Swapping side chains on a minibinder for a Lactobacillus protein

The target is an ADP ribosyltransferase domain-containing protein from Lactobacillus, possibly just one domain of it.

Target sequence: MAISKYTSSDSYKINAALRHGEELDDDMKNLQYYLDSALTKLPKYDGDKPLQRDYFFTPDGAMEFMQQFTDGDEFMDKAYISSSKGHYGEGTEQVHVTIVKSETGRDISKYNSDEKEVLFARNTKFRVSNIKLGDDDIWYMDWSEIVE

Starting binder: GVPPWIKKMLRKVLKRVRELSKESDEKAAAYLRRFEAKAGRLGKEQGIPTDLLILMRNASPETIEEVERELEKVVA

Predicted starting complex, target first:
Amino acid sequence: MAISKYTSSDSYKINAALRHGEELDDDMKNLQYYLDSALTKLPKYDGDKPLQRDYFFTPDGAMEFMQQFTDGDEFMDKAYISSSKGHYGEGTEQVHVTIVKSETGRDISKYNSDEKEVLFARNTKFRVSNIKLGDDDIWYMDWSEIVE
Amino acid sequence: GVPPWIKKMLRKVLKRVRELSKESDEKAAAYLRRFEAKAGRLGKEQGIPTDLLILMRNASPETIEEVERELEKVVA
């Protein structure tokens, strides 16, 4: 139920609030509680394929987004991170992330098999590497999950 | 009109739809629905015609040819 609610329409709202440090309303607090609990019960993604996360921005928006990342540094995302065992953008995205190492990502494709989704819990840490602007005008970078 | 970078993006969409249709019109339709779900809000803000976005959102095997025609018009 919580994962189905997240995958339907509530992901934008809860993730925006988490990233901006905003107070969650009661609905979103309940979603967070049950989603965190449900994620501990799902199988971890243990496949050999790297995961993909695509972002759609204006060109200027992509450049602004990329300014927060420095090659070799760590970052932590306060929100849930959706990723895919396949590709969504297929060259139409403006930022293409390859998650080369997943330690705690949970396979939630049972709830949305069309997306082949692997979901990372709140406050997951990654190390960034291989930042580049490709000849195709797409920003690329790799994320490797850090578990402390 | 739409900005040149949007036309470039939509040309990639059209190319992919044609490739997927060789396998299955359902795969092409699913791709279009997924693209609209991810990029539709940005596309609307950047001038993609609302009628085209609605066609993508509701894409099905029966409507693929219509979606392709409308894409061709926008990227021309």

Every complex here is a computer model, and every binding outcome is a prediction rather than a measurement.

We begin with W5F/K38R. The binder's W5, in helix 1, rests on target T58 and P59, while K38, in helix 2, lies against target F56 and Y88. If we introduce these swaps, the prediction is much looser binding, with no reliable pose. Phenylalanine may cover too little of the surface tryptophan covered, though the swaps can't be judged separately. The start remains our working design.

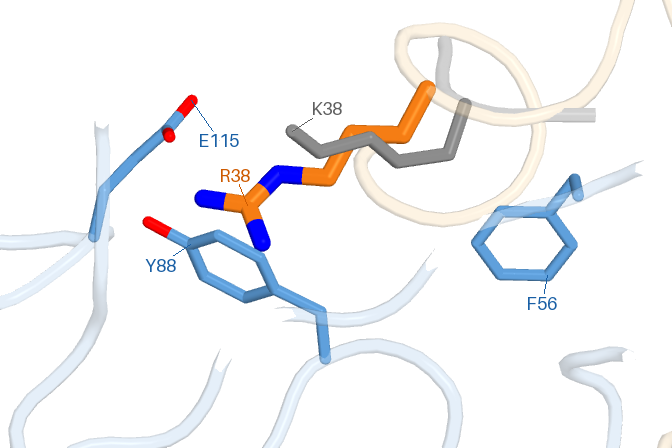
K38R overlaid on the earlier pose near target F56, Y88 and E115, with the old side chain gray, the new one orange and target residues blue. The close-ups each come from a single predicted structure, whose polar contacts are dashed; the text counts only contacts that most of the models share.

Next is R34N/K38L, replacing two helix 2 residues that lean on target Y88. Predicted binding by this variant trails that of the working design, and its placement is uncertain. Removing positive charges beside an acidic stretch of the target may be the cost. We leave both out.

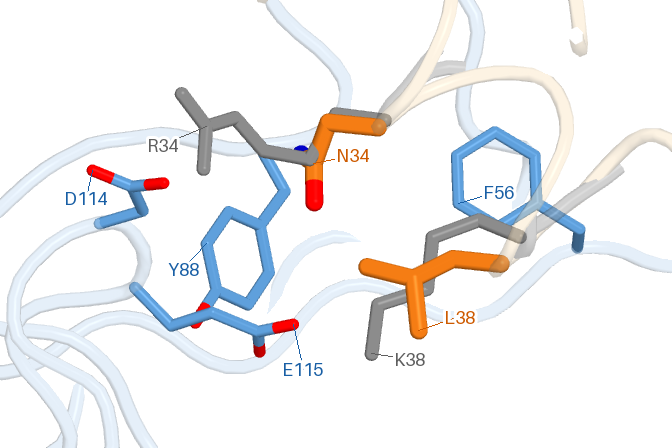
K38L and R34N overlaid on the earlier pose near target F56, Y88, D114 and E115.

In K8H/K12R/R41F, the outgoing K8 forms a salt bridge with target D137, K12 hydrogen-bonds to the target backbone at G91, and R41 grazes target Y12. With these swaps, the binder is predicted to grip worse, so none stays. Without a dependable pose, we can only guess that disturbing helix 1's polar contacts plays a part.

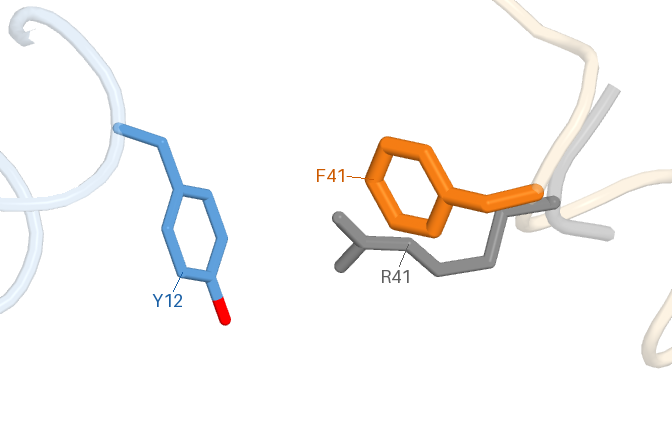
R41F overlaid on the earlier pose beside target Y12.

A37R/K38R/L42F works along helix 2. A37 has no lasting contact, K38 lies on target F56 and Y88, and L42 on target F56 and F57. When the trio is introduced, predicted binding improves, and this becomes the working design.

R37 forms a salt bridge with target E115 and a hydrogen bond to the backbone of T7. R38 hydrogen-bonds to target Y88, F42 extends the packing to target T58, and the unchanged R33 now pairs with target D114, although binder E26 sits unfavorably near that same acid. The new ionic pairs and broader aromatic surface probably share the credit. K38R also appeared in the first step, so it is evidently tolerable in the right company.

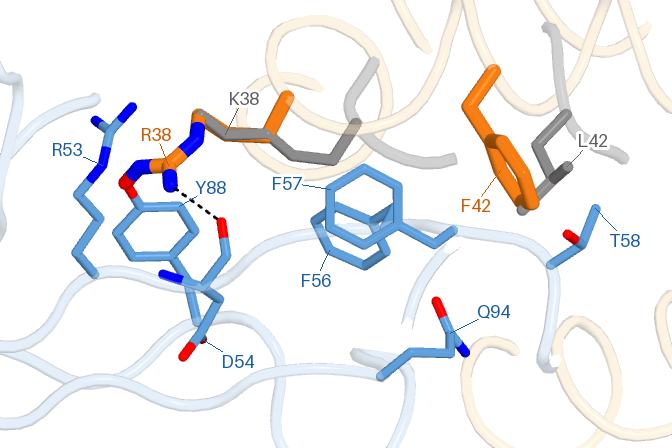
K38R and L42F among target D54, F56, F57, T58 and Y88.

Then comes P3A/A30M/R34S. P3 sits in a loop without steady contacts, A30 skims target D114, and R34 now lies along target D114 and E115, hydrogen-bonding to the D114 backbone. The variant is expected to gain affinity, and we keep all three swaps. S34 hydrogen-bonds to target E115, M30 only brushes target S113 and D114, and A3 stays clear. R38 gains a salt bridge with target D54, and the E26 repulsion disappears. Perhaps the small serine lets neighboring arginines settle better.

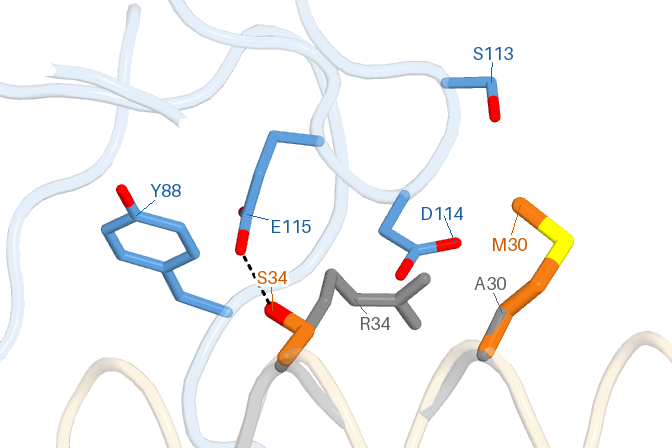
R34S and A30M near target Y88, S113, D114 and E115.

The next step is K12E/R41S. K12 nestles against target G91 and T92 with its backbone hydrogen bond, while R41 now pairs with target D10 and rests on Y12. If we make these swaps, we see far looser predicted binding and no trustworthy pose, so we discard them. Glutamate can't donate lysine's hydrogen bond and may be repelled by target E90, while serine probably lacks arginine's reach.

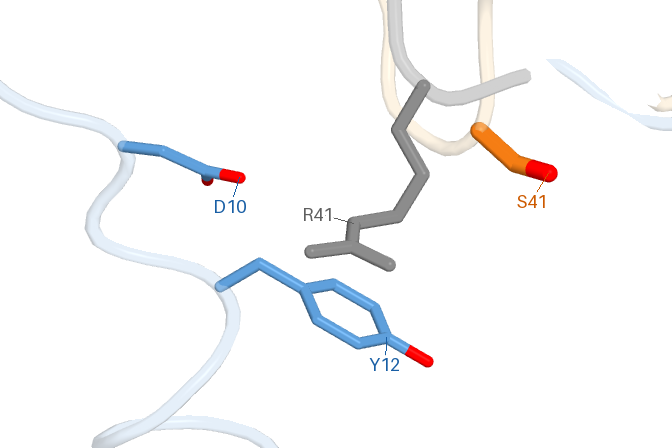
R41S overlaid on the earlier pose near target D10 and Y12.

K12H/R33Y changes the same lysine, along with the arginine paired to target D114. Predicted binding by this variant falls far below that of the working design, which stays. The model can't place it with confidence, but histidine may not reach the target backbone at G91, and tyrosine has no charge to offer D114.

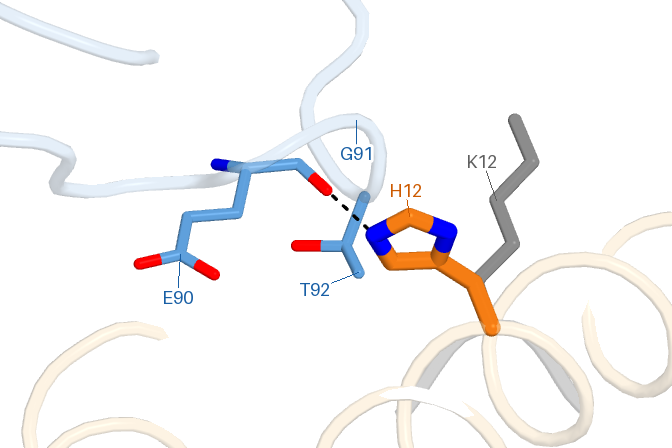
K12H beside target E90, G91 and T92.

R16S/E68I removes helix 1's salt bridge and packing with target E90, and changes a helix 4 residue with no steady target contact. With this pair, the binder is predicted to grip better, and both swaps carry forward. Neither S16 nor I68 holds on to the target, so the contacts don't explain the gain. A modeled salt bridge, it seems, can be expendable.

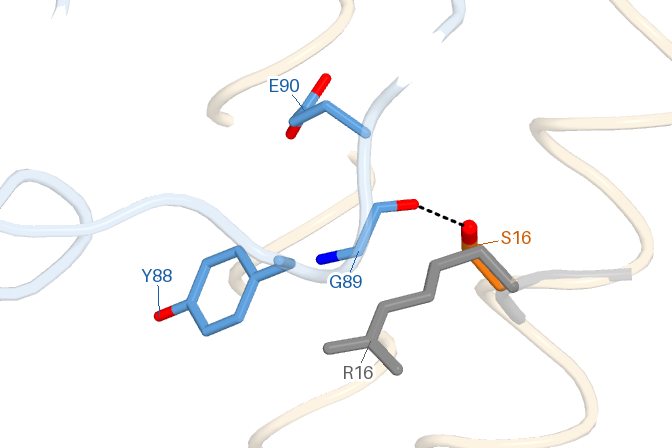
R16S near target Y88, G89 and E90.

In L20F/R38M/R41Y, the original L20 makes no lasting contact, R38 now pairs with target D54 and E90, and R41 lies on target Y12. When these swaps go in, predicted binding weakens greatly and the pose becomes doubtful. Methionine is long and flexible but uncharged, so the lost salt bridges are a plausible cause. We keep none of them.

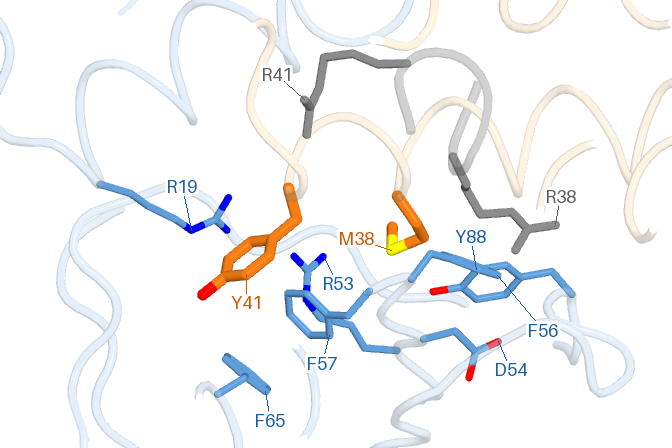
R38M and R41Y amid target residues including D54, F56, F57 and Y88.

W5M/R37Y takes the tryptophan off target T58 and P59. It also replaces R37, which by now hydrogen-bonds to the target backbone at Y6, T7 and S9 and pairs with target E115 and E117. This variant is expected to lose much of its affinity, with no convincing pose, and is set aside. Tyrosine is unlikely to reproduce that network, and methionine lacks tryptophan's broad, flat face.

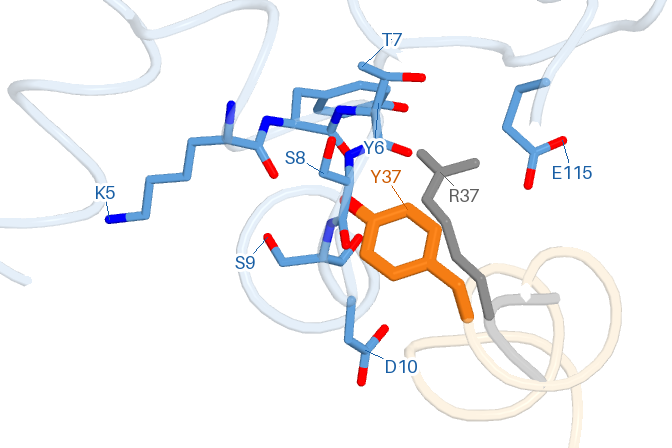
R37Y overlaid on the earlier pose near target Y6, T7, S8, S9 and E115.

Now take A39V/F42D. Both old residues sit on target F56, and F42 also covers F57 and T58. If we introduce the pair, predicted binding is far looser and the placement unreliable, so the working design stands. Burying aspartate against aromatic rings would be costly, and branched valine may crowd a spot that fits alanine.

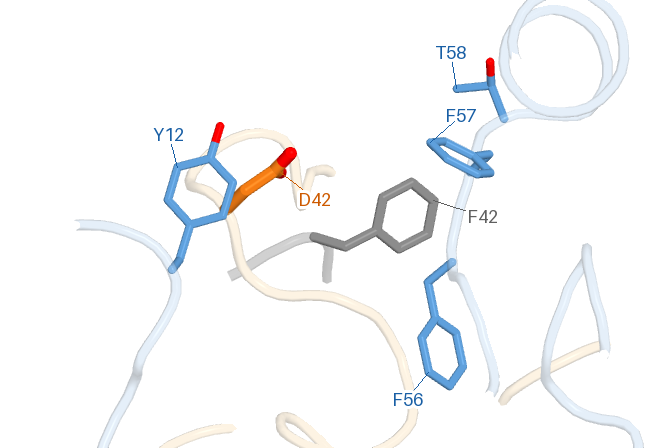
F42D overlaid on the earlier pose near target Y12, F56, F57 and T58.

R33N/R41A shortens the arginines that meet target D114 and Y12. Computed binding by this variant lags far behind that of the working design, and we drop it. No clear pose emerges, but asparagine can't form the salt bridge, and alanine probably leaves the tyrosine ring uncovered.

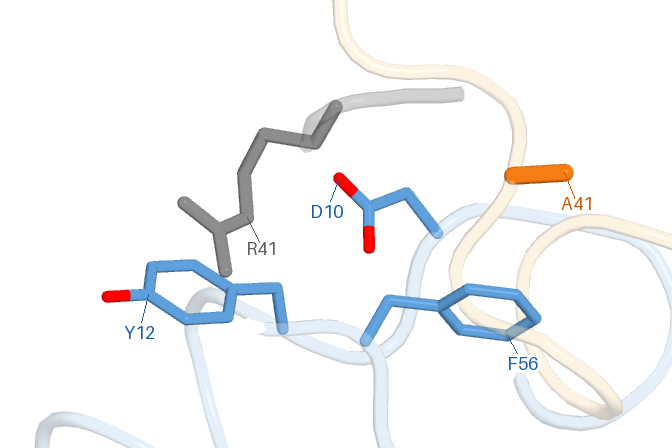
R41A overlaid on the earlier pose near target D10, Y12 and F56.

R33H/R37F/R41Y puts rings in place of the helix 2 arginines that engage target D114, the T7 and E115 region, and Y12. With these swaps, the binder's predicted grip is much worse and its position uncertain. Bulk is probably no substitute for charge and hydrogen bonding here. All three arginines stay.

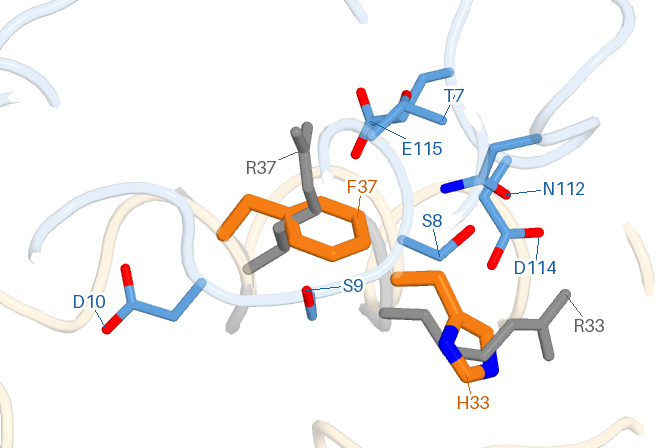
R37F and R33H overlaid on the earlier pose near target T7, S8, S9, D114 and E115.

In Y31Q/R37A/A39H, the outgoing Y31 leans on target Y88, R37 holds its polar network, and A39 tucks against target F56. When these are introduced, predicted binding is greatly weakened, with no dependable pose, so we pass on them. Alanine can't supply R37's side-chain bonds, and histidine may be too big beside F56.

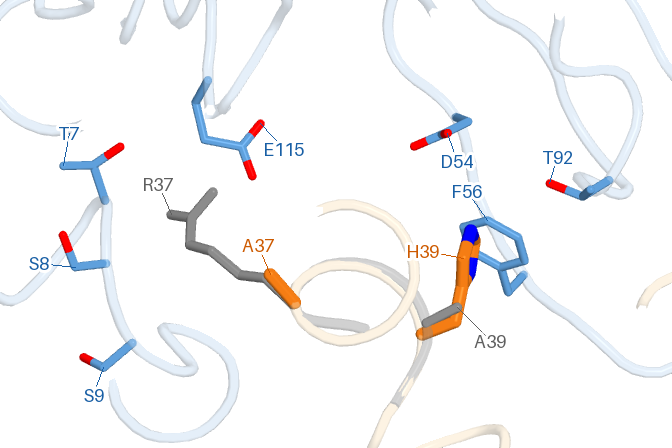
R37A and A39H overlaid on the earlier pose near target T7, S8, S9, F56 and E115.

M30E/S34R/R38I alters the methionine skimming target S113 and D114, the serine bonded to E115, and the arginine paired with D54 and E90. The variant is expected to lose a great deal of affinity, and isn't kept. Its pose is doubtful, but adding an acid near D114 while removing R38's charge looks unfavorable. Restoring R34 evidently doesn't compensate.

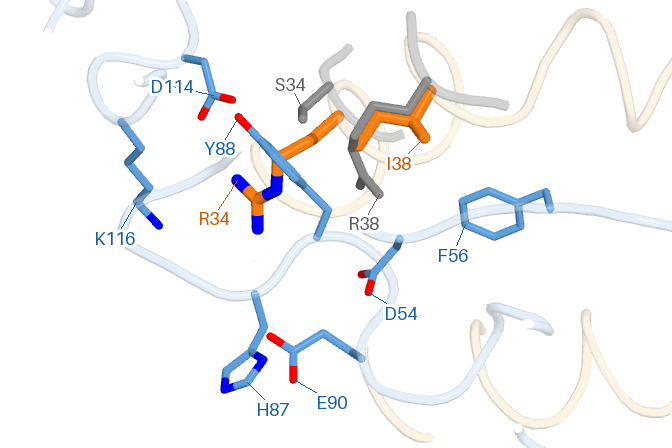
R38I and S34R near target D54, F56, Y88, E90 and D114.

M30F/R37L again changes the light touch on target S113 and D114, together with the arginine linking the target's T7 region to E115 and E117. If we make both swaps, we get much looser predicted binding and no credible pose, so neither stays. Like the other replacements for R37, leucine leaves those acids without their partner, which is the likeliest explanation.

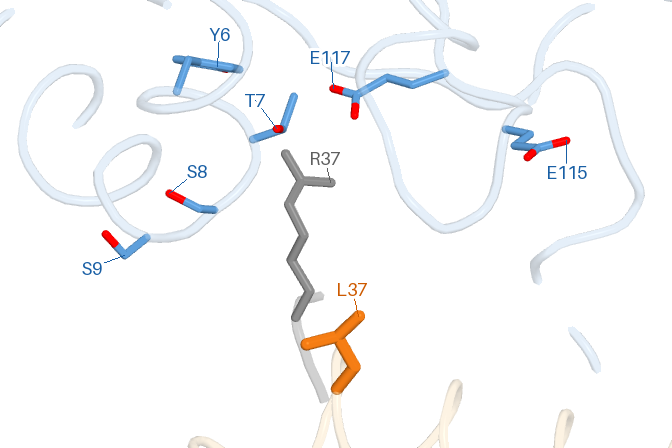
R37L near target Y6, T7, S8, S9, E115 and E117.

E19R/G43L changes one residue in helix 1 and one in helix 2, neither in steady contact with the target. Predicted binding by this variant surpasses that of the working design, and it takes over. R19 forms a salt bridge with target E90, and S16 now hydrogen-bonds to the same acid, while K12 slips off target T92. The charge reversal plausibly turns repulsion into attraction. L43 makes no lasting contact, but it may help too, since leucine favors a helix more than glycine does.

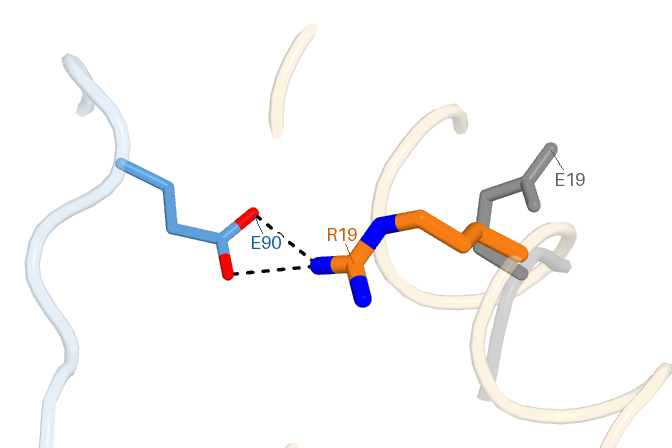
E19R beside target E90.

With Y31L/F42K, we replace a tyrosine that now just grazes target T92 and the phenylalanine lying across target F56, F57 and T58. This binder is predicted to grip far worse and can't be placed reliably, so we keep the working design. Lysine, like aspartate earlier, probably puts a charge where the target prefers a nonpolar surface.

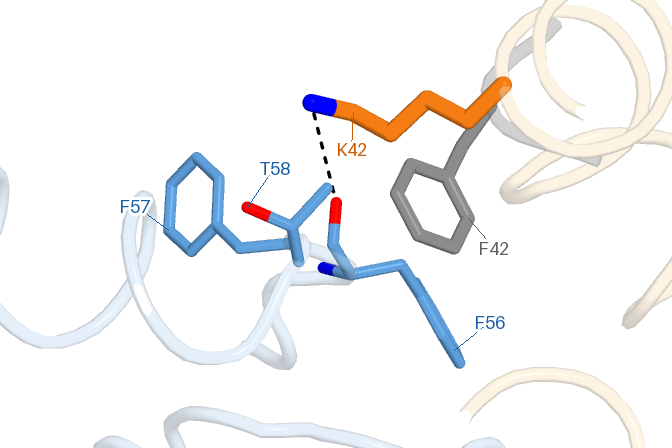
F42K near target F56, F57 and T58.

In R33K/R38Q/A39S, the old R33 pairs with target D114, R38 pairs with D54 and rests on Y88, and A39 meets F56. When these swaps are introduced, predicted binding weakens sharply, and we reject them. Q38 still lies on target Y88 but loses D54, and S39 still meets F56. K33 lets go of target D114, S34 loses its bond to E115, and K12's packing shifts from target G91 to T92. The lost polar links are the likely cause, and lysine's failure to hold D114 suggests that arginine's shape matters as well as its charge.

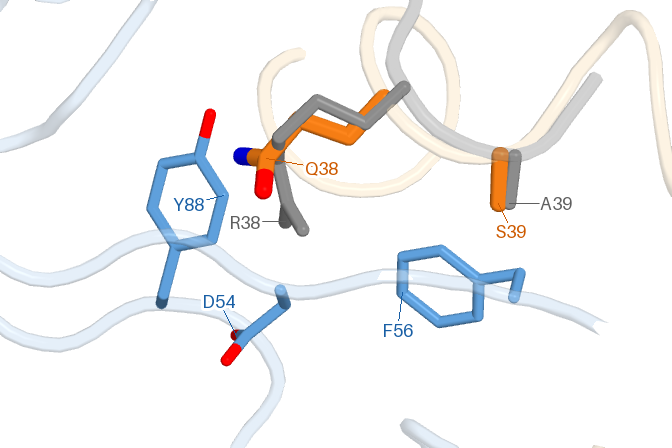
R38Q and A39S near target D54, F56 and Y88.

The best design overall carries P3A/R16S/E19R/A30M/R34S/A37R/K38R/L42F/G43L/E68I. It is predicted to bind far better than the start, and its interface is modeled with confidence.

Final binder: GVAPWIKKMLRKVLKSVRRLSKESDEKAAMYLRSFERRAGRFLKEQGIPTDLLILMRNASPETIEEVIRELEKVVA

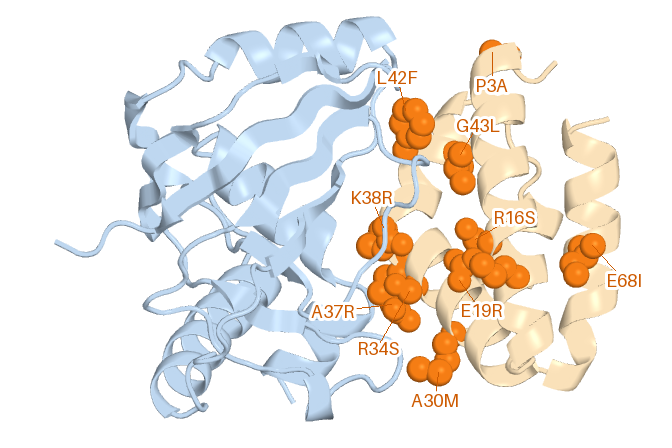
The whole final complex, with the target pale blue, the binder pale orange and side chains that differ from the start as orange spheres.

So what does this target want? The predictions favor a nonpolar core flanked by arginines, mostly on helix 2. Binder F35, a small A39 and an aromatic F42 gather around target F56, with F42 extending over F57 and T58. Arginines at 33, 37 and 38 pair with target D114, E115 and D54 respectively, R41 rests on target Y12, and a small, polar S34 bonds to target E115.

On helix 1, the models favor W5 over target T58 and P59, M9 against T92, K12 bonding to the G91 backbone, and S16 with R19 meeting E90. They disfavor variants that replace the helix 2 arginines at 33, 37, 38 or 41, put a charge at 42, enlarge 39, or bring acids near the target's own. Since every step combines swaps, these preferences are inferences, best supported where different replacements at one position point the same way.